Student: The target is the bacterial aminoacrylate peracid reductase RutC: MPKEYINPPGLSKSGYYTRILSITRPSKLIYIAGQVPSDENGKPVHVGDIRSQFIAVLDALTVQLQAAGATWDDVVFRRAYAVDVPAFVEHCVRDETFPAPWSREHPSPSTLIGVTALANPSFLIELEIAAVIGD

The starting design is a 66-residue minibinder: SELLENFVKEYAKLMDQVKTEKGLAFLYKQANEVIRKLRKGGFKSIEEIKEVIEKLKKEMEEIDAQ

This is the structural model for those sequences.
Amino acid sequence: MPKEYINPPGLSKSGYYTRILSITRPSKLIYIAGQVPSDENGKPVHVGDIRSQFIAVLDALTVQLQAAGATWDDVVFRRAYAVDVPAFVEHCVRDETFPAPWSREHPSPSTLIGVTALANPSFLIELEIAAVIGD
Amino acid sequence: SELLENFVKEYAKLMDQVKTEKGLAFLYKQANEVIRKLRKGGFKSIEEIKEVIEKLKKEMEEIDAQ
Repeated sequence: MPKEYINPPGLSKSGYYTRILSITRPSKLIYIAGQVPSDENGKPVHVGDIRSQFIAVLDALTVQLQAAGATWDDVVFRRAYAVDVPAFVEHCVRDETFPAPWSREHPSPSTLIGVTALANPSFLIELEIAAVIGD
Repeated sequence: SELLENFVKEYAKLMDQVKTEKGLAFLYKQANEVIRKLRKGGFKSIEEIKEVIEKLKKEMEEIDAQ
């Protein structure tokens, strides 16, 4: 399964995402529902703490990737929905100490969207991912 | 697969126990390696999965203690 990570010349670059990921001959496409920072009963965790909430989201997505037989290296798109985009960027994106589970050499394409609210007002962040596995 | 389901269940318990961001980064990296091995049929039994989990737990705890 060839993967091509492309940042065309003349466009800005970021260590957080790659502009284009082209995939040839995929075997399995995996779509994972948007994850919010909740416990197993759906109750919000780490209220008021965007960094800890995003870690909880990433932890839950890690379990879901594994259940589908995938790794974070198989993730081909990330879409983040944040209530306070500047806070999310400061604490989770531009902080190099943040324990991101994906490659910094070949990050997936990503979209970050600011929203007024998520399904519960205590959720500051939601992350939706897609993964692709080849044989 | 039963082996994959067992790993996922046991790994989730480790995530609940990890205390540091360095320990978390270790777990993310090691889980990827185990899932790749599982995908290729590299484990024979649930006992092998439990042995891997115990090794990950020990290393995680050592990192958390630093």

How does it sit on the target?

Tutor: The prediction cannot place this helical binder with confidence. All structures and binding outcomes here are computed from modelled interfaces, not measured. Each mutant is compared with the working design, the best so far, which at first is the starting design.

Student: What do E21R and I35Q do, both in the binder's second helix?

Tutor: Predicted binding is weaker. One edit reverses a charge and the other makes a hydrophobic side chain polar, but neither design has a reliable pose to explain the loss.

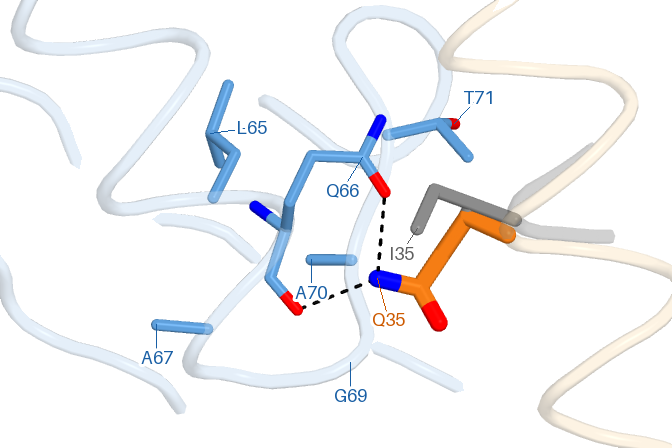
I35Q near target Q66, G69 and T71, with the old side chain gray, the new one orange and target residues blue. Dashes in these pictures mark polar contacts in a single prediction; the discussion ignores those that don't recur across predictions.

Student: And E21P with N32T?

Tutor: This mutant underperforms in silico. Proline removes a charge and constrains the backbone, while threonine branches close to the helix. The placement stays uncertain, so neither can be blamed.

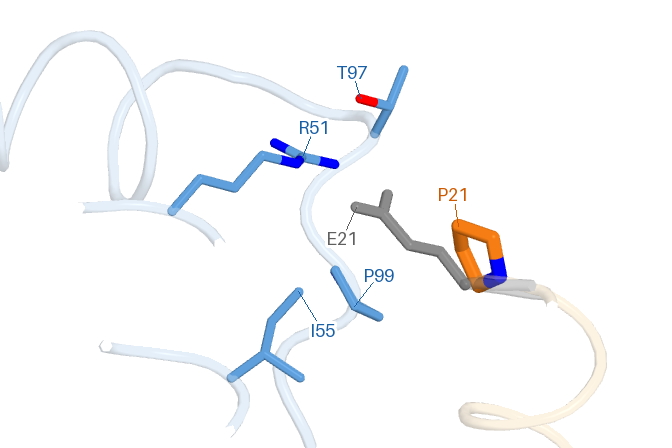
E21P near target R51, I55 and P99.

Student: What about Y28S with I35M?

Tutor: Predicted binding weakens. The second helix gives up an aromatic ring and trades a branched side chain for a flexible one, again without trustworthy contacts to interpret.

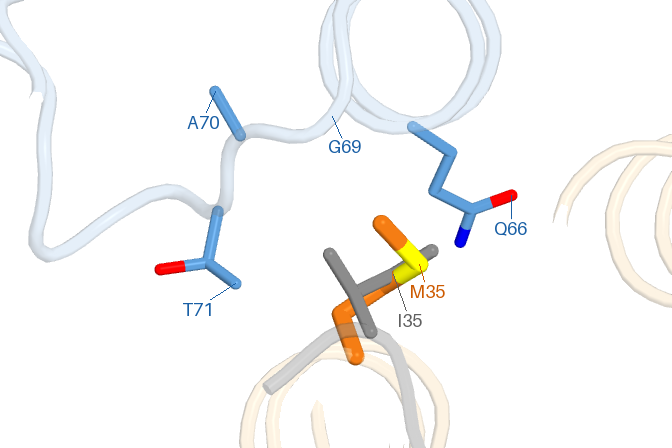
I35M near target Q66, A70 and T71.

Student: What does A25V do?

Tutor: Predicted binding is about the same. Extra hydrophobic bulk here does not settle the pose, and the starting design remains the working design.

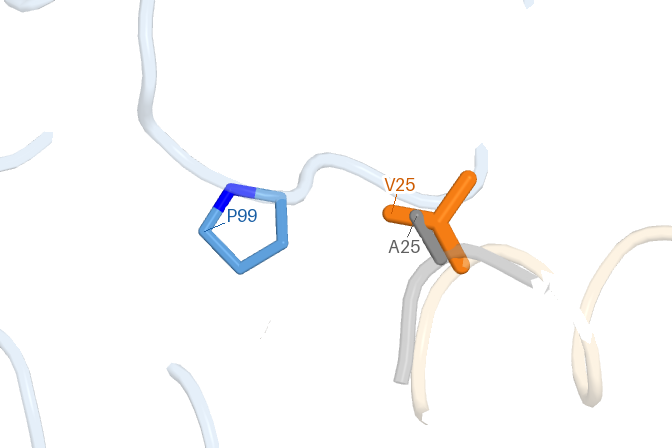
A25V near target P99.

Student: And R36K?

Tutor: Predicted binding is far stronger. The binder now docks confidently, with K36 on its second helix lying against target D73 and forming a salt bridge to it. Both side chains are positive, so the gain may come from shedding arginine's broad tip as much as from adding lysine. R36K is carried forward.

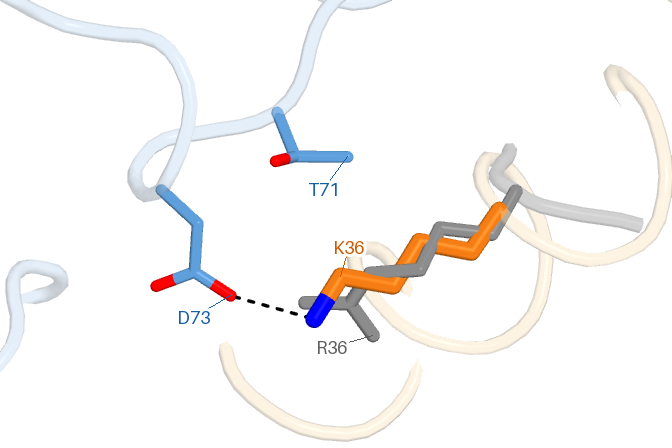
R36K near target T71 and D73.

Student: What about R39Y, a turn further along?

Tutor: It underperforms badly in silico. Binder R39 forms a salt bridge with target D74 and rests against target I133. Tyrosine cannot supply that charge, which probably explains why the pose becomes uncertain.

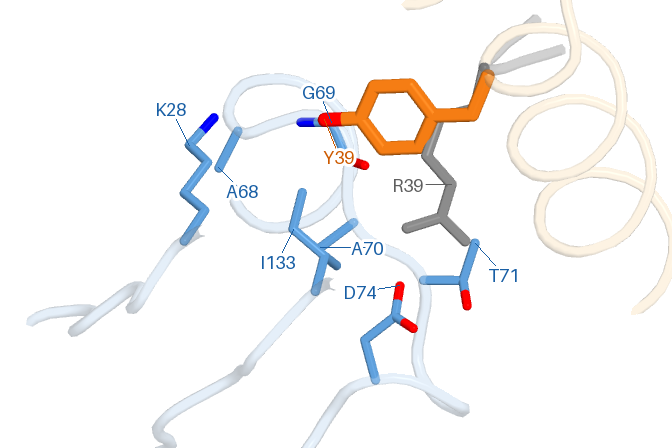
R39Y near target G69, D74 and I133.

Student: How do L24W and I35Q fare together?

Tutor: Predicted binding is weaker. Binder W24 contacts target I55, as leucine does. Binder I35 lies against target Q66, A70 and T71, whereas glutamine hydrogen-bonds to the Q66 backbone and contacts G69, A70 and T71. Despite some gains elsewhere, binder Y28 loses its hydrogen bond to target D59, and binder K36 its packing against target D73. Those losses may outweigh the new contacts, though either edit could be responsible.

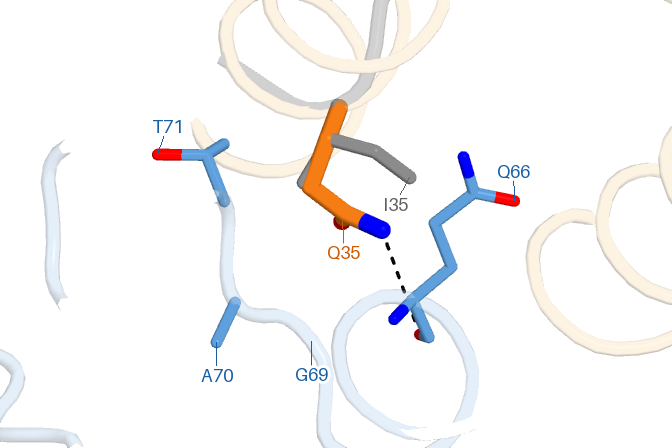
I35Q near target Q66, G69, A70 and T71.

Student: What happens with A31G?

Tutor: It outperforms the working design in silico and is kept. Alanine and glycine both only graze target Q66 from the second helix. Elsewhere, binder M15 gains contact with target T62 and binder R39 hydrogen-bonds to the backbone of target G69, while binder L24 leaves target I55. Glycine usually destabilizes a helix, but losing the methyl group may let this one settle differently.

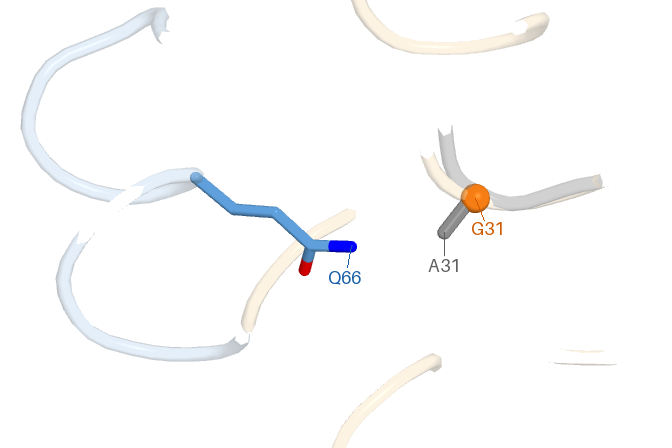
A31G near target Q66.

Student: And D16K, in the first helix?

Tutor: Predicted binding is far weaker, and the pose becomes unreliable. The edit reverses a charge, but binder D16 has no consistent target partner, so the contacts do not explain this.

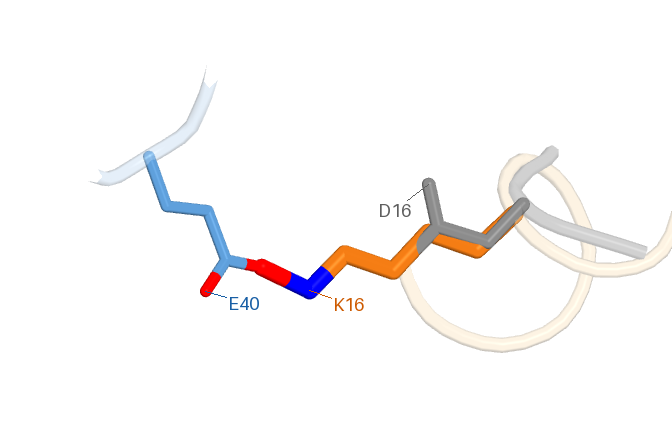
D16K near target E40.

Student: What does Y28H do?

Tutor: It underperforms by a wide margin in silico. Binder Y28 hydrogen-bonds to target D59 and packs against target T62 and P101. Histidine is probably too short to do both jobs, and the mutant has no dependable placement.

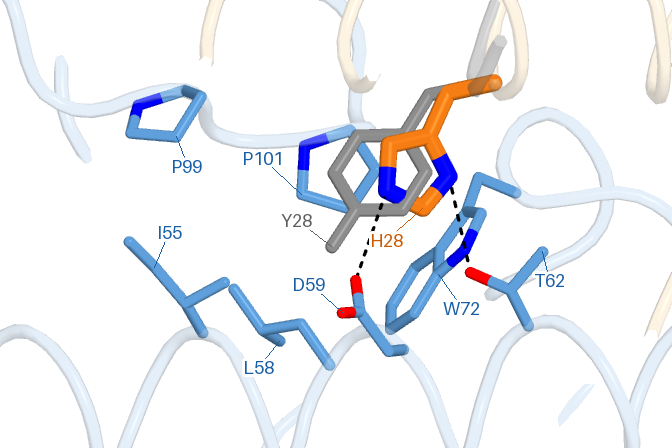
Y28H near target D59, T62 and P101.

Student: How about Y11A with E21I?

Tutor: Predicted binding is much weaker, with no settled pose. Binder Y11 lies against target T62 and Q66, while binder E21 forms a salt bridge with target R51 and contacts I55 and P99. The ring and the charge go together, so their costs cannot be separated.

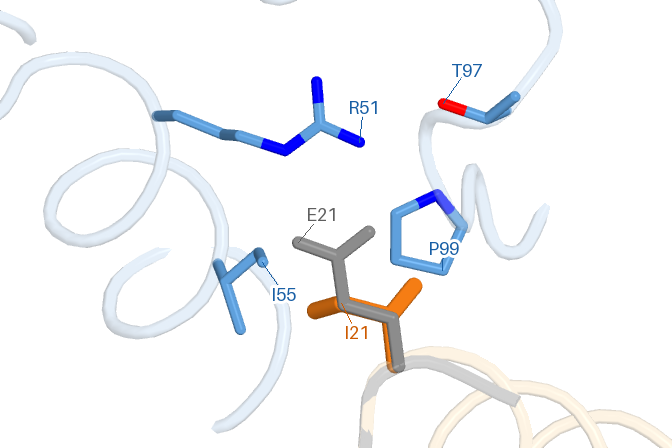
E21I, laid onto the earlier design's pose, near target R51, I55 and P99.

Student: And L4E with N32I?

Tutor: The pair greatly underperforms in silico and cannot be placed reliably. Binder L4 only brushes target Q66, A67 and G69. Binder N32 contacts target T71 and hydrogen-bonds to the backbone of target W72. Isoleucine's side chain cannot make that bond, and glutamate may be unwelcome near the carbonyls ending the target's helix. Either could matter.

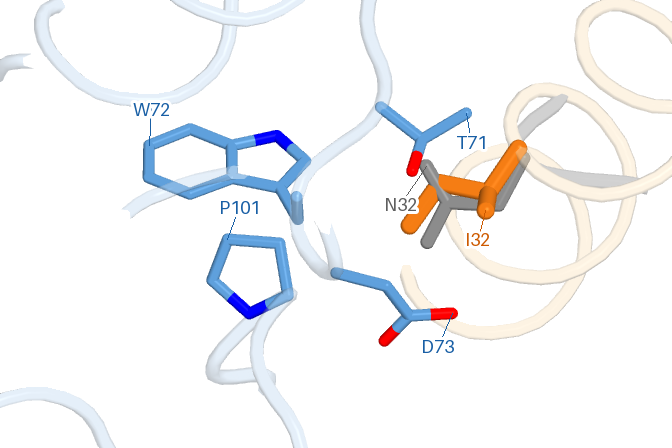
N32I, laid onto the earlier design's pose, near target T71 and W72.

Student: What about L4R with D16K?

Tutor: Predicted binding is far stronger, and both edits join the working design. Where leucine makes only glancing contact, binder R4 hydrogen-bonds to the backbone of target Q66 and A67 and rests on G69. Arginine suits the exposed carbonyls at a helix end. Binder K16 just brushes target E40, and binder L24 regains target I55. Since D16K alone does poorly, L4R probably drives the gain.

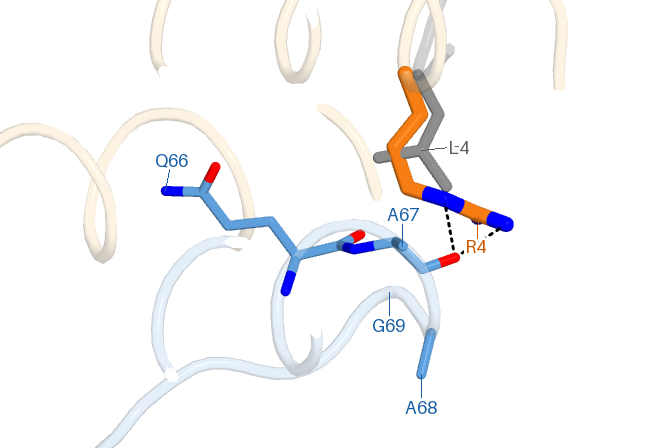
L4R near target Q66, A67 and G69.

Student: What do F7M and I35M do?

Tutor: Predicted binding is essentially unchanged. Binder position 7 loses a faint contact with target Q66, and binder M35 keeps target Q66 and G69 but not A70 or T71. Elsewhere, the binder's gains at target P99 may offset its losses at target T62 and Q66. Neither edit is kept.

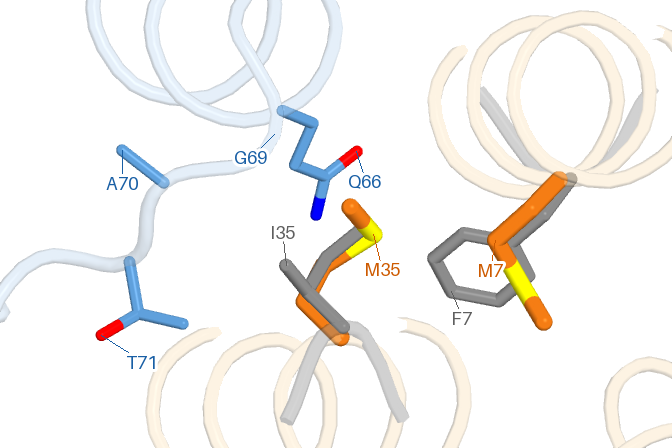
I35M and F7M near target Q66, G69, A70 and T71.

Student: How does R39Y fare in this working design?

Tutor: Predicted binding is again far weaker, and the pose is uncertain. The edit removes the arginine that pairs with target D74, bonds to the G69 backbone and contacts I133. The same result in two backgrounds suggests that its charge and reach matter.

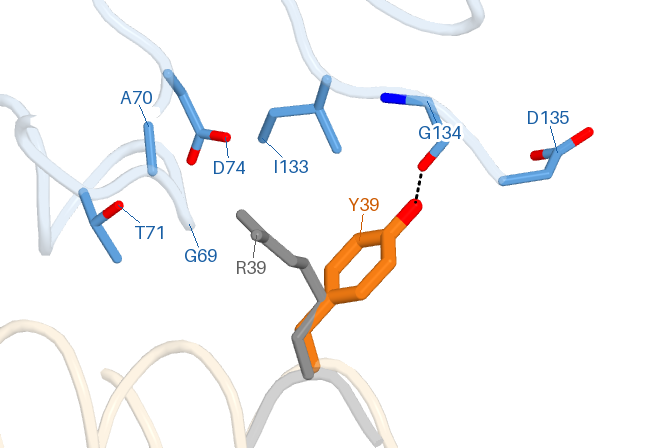
R39Y near target G69, D74 and I133.

Student: And Y11R with E21Q?

Tutor: This mutant underperforms heavily in silico, with no reliable docking. Arginine replaces the ring against target T62 and Q66. Glutamine keeps glutamate's size but cannot form the salt bridge to target R51. That lost charge is a plausible cause, though it is not isolated.

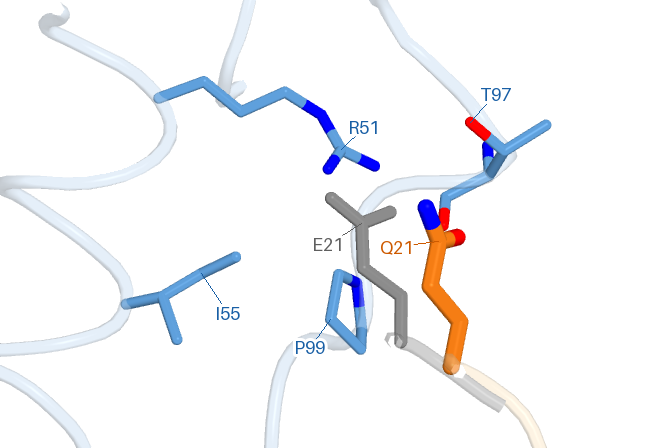
E21Q near target R51, I55 and P99.

Student: What about Y28R?

Tutor: Predicted binding is much weaker. Arginine turns the hydrogen bond with target D59 into a salt bridge, bonds to the P99 backbone and keeps P101, but loses T62. The binder's first helix gains contacts, yet its R4 loses the bond to target Q66, and its E21 and L24 leave target I55. The new contacts apparently cannot replace the fit that tyrosine provides.

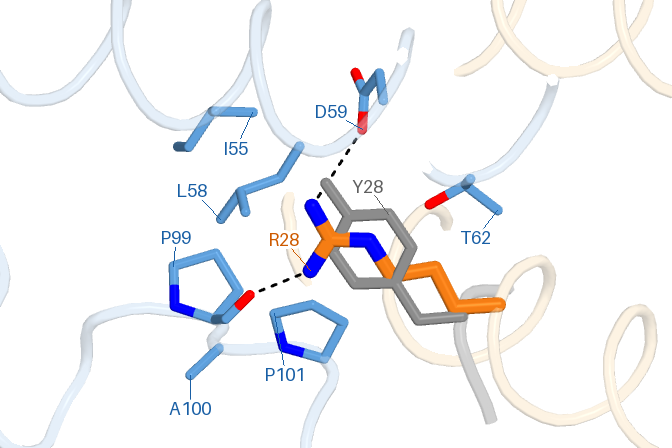
Y28R near target D59, T62, P99 and P101.

Student: What does R4S do?

Tutor: It underperforms in silico. Serine makes no steady contact, probably being too short to reach the backbone of target Q66 and A67. This single edit supports a contribution from binder R4 itself.

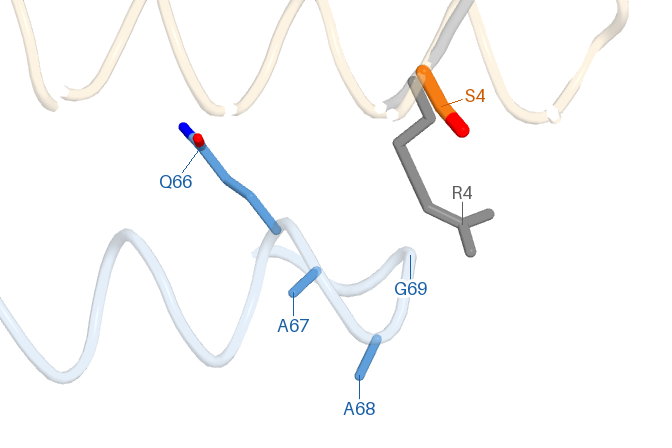
R4S near target Q66, A67 and G69.

Student: And Y11T with K36V?

Tutor: Predicted binding holds about level, so the working design stays. Binder T11 loses target T62 and only grazes Q66, while binder V36 loses the salt bridge to target D73 and only grazes T71. The contacts do not explain this tolerance, but it suggests that neither the ring nor that salt bridge is indispensable.

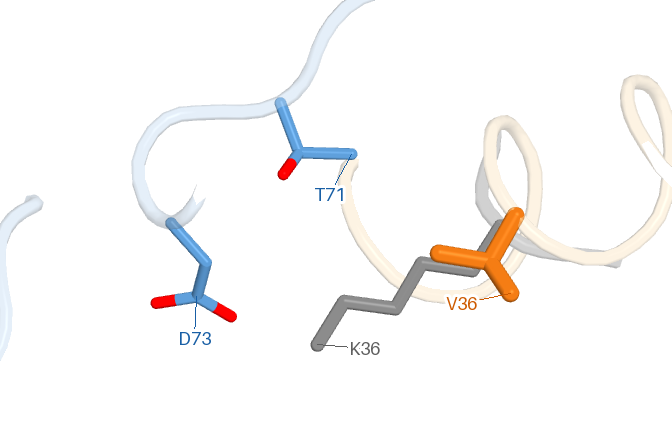
K36V near target T71 and D73.

Student: Which design is best overall?

Tutor: The one carrying L4R, D16K, A31G and R36K. It has a confident modelled interface and far stronger predicted binding than the start: SELRENFVKEYAKLMKQVKTEKGLAFLYKQGNEVIKKLRKGGFKSIEEIKEVIEKLKKEMEEIDAQ

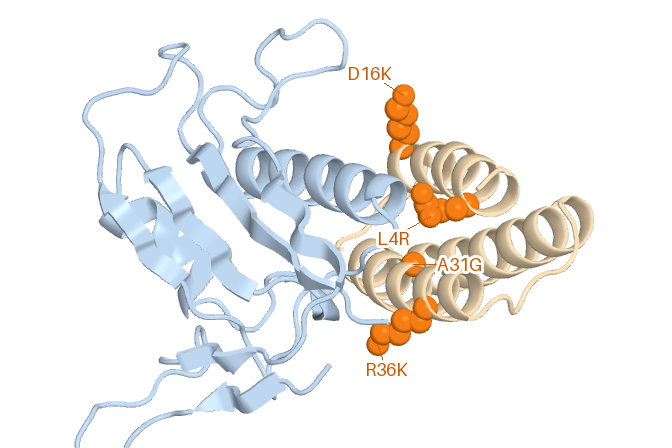
The whole final complex, with the target pale blue, the binder pale orange and side chains that differ from the start as orange spheres.

Student: So what does this target want from a binder?

Tutor: The predictions favor a second helix that combines polar pairing with packing. The clearest cases are tyrosine at 28, against target D59, T62 and P101, and arginine at 39, against target D74. Paired edits also point, less firmly, to glutamate at 21 for target R51, asparagine at 32 for the backbone of target W72, and a hydrophobic residue at 35 beside target Q66 and G69. Glycine is preferred to alanine at 31, and lysine to arginine at 36. On the first helix, the predictions favor arginine at 4, long enough to reach the backbone of target Q66 and A67.

They disfavor histidine or arginine at 28, tyrosine at 39, serine at 4, and D16K without L4R. An added salt bridge or hydrogen bond does not ensure stronger predicted binding when the surrounding fit shifts.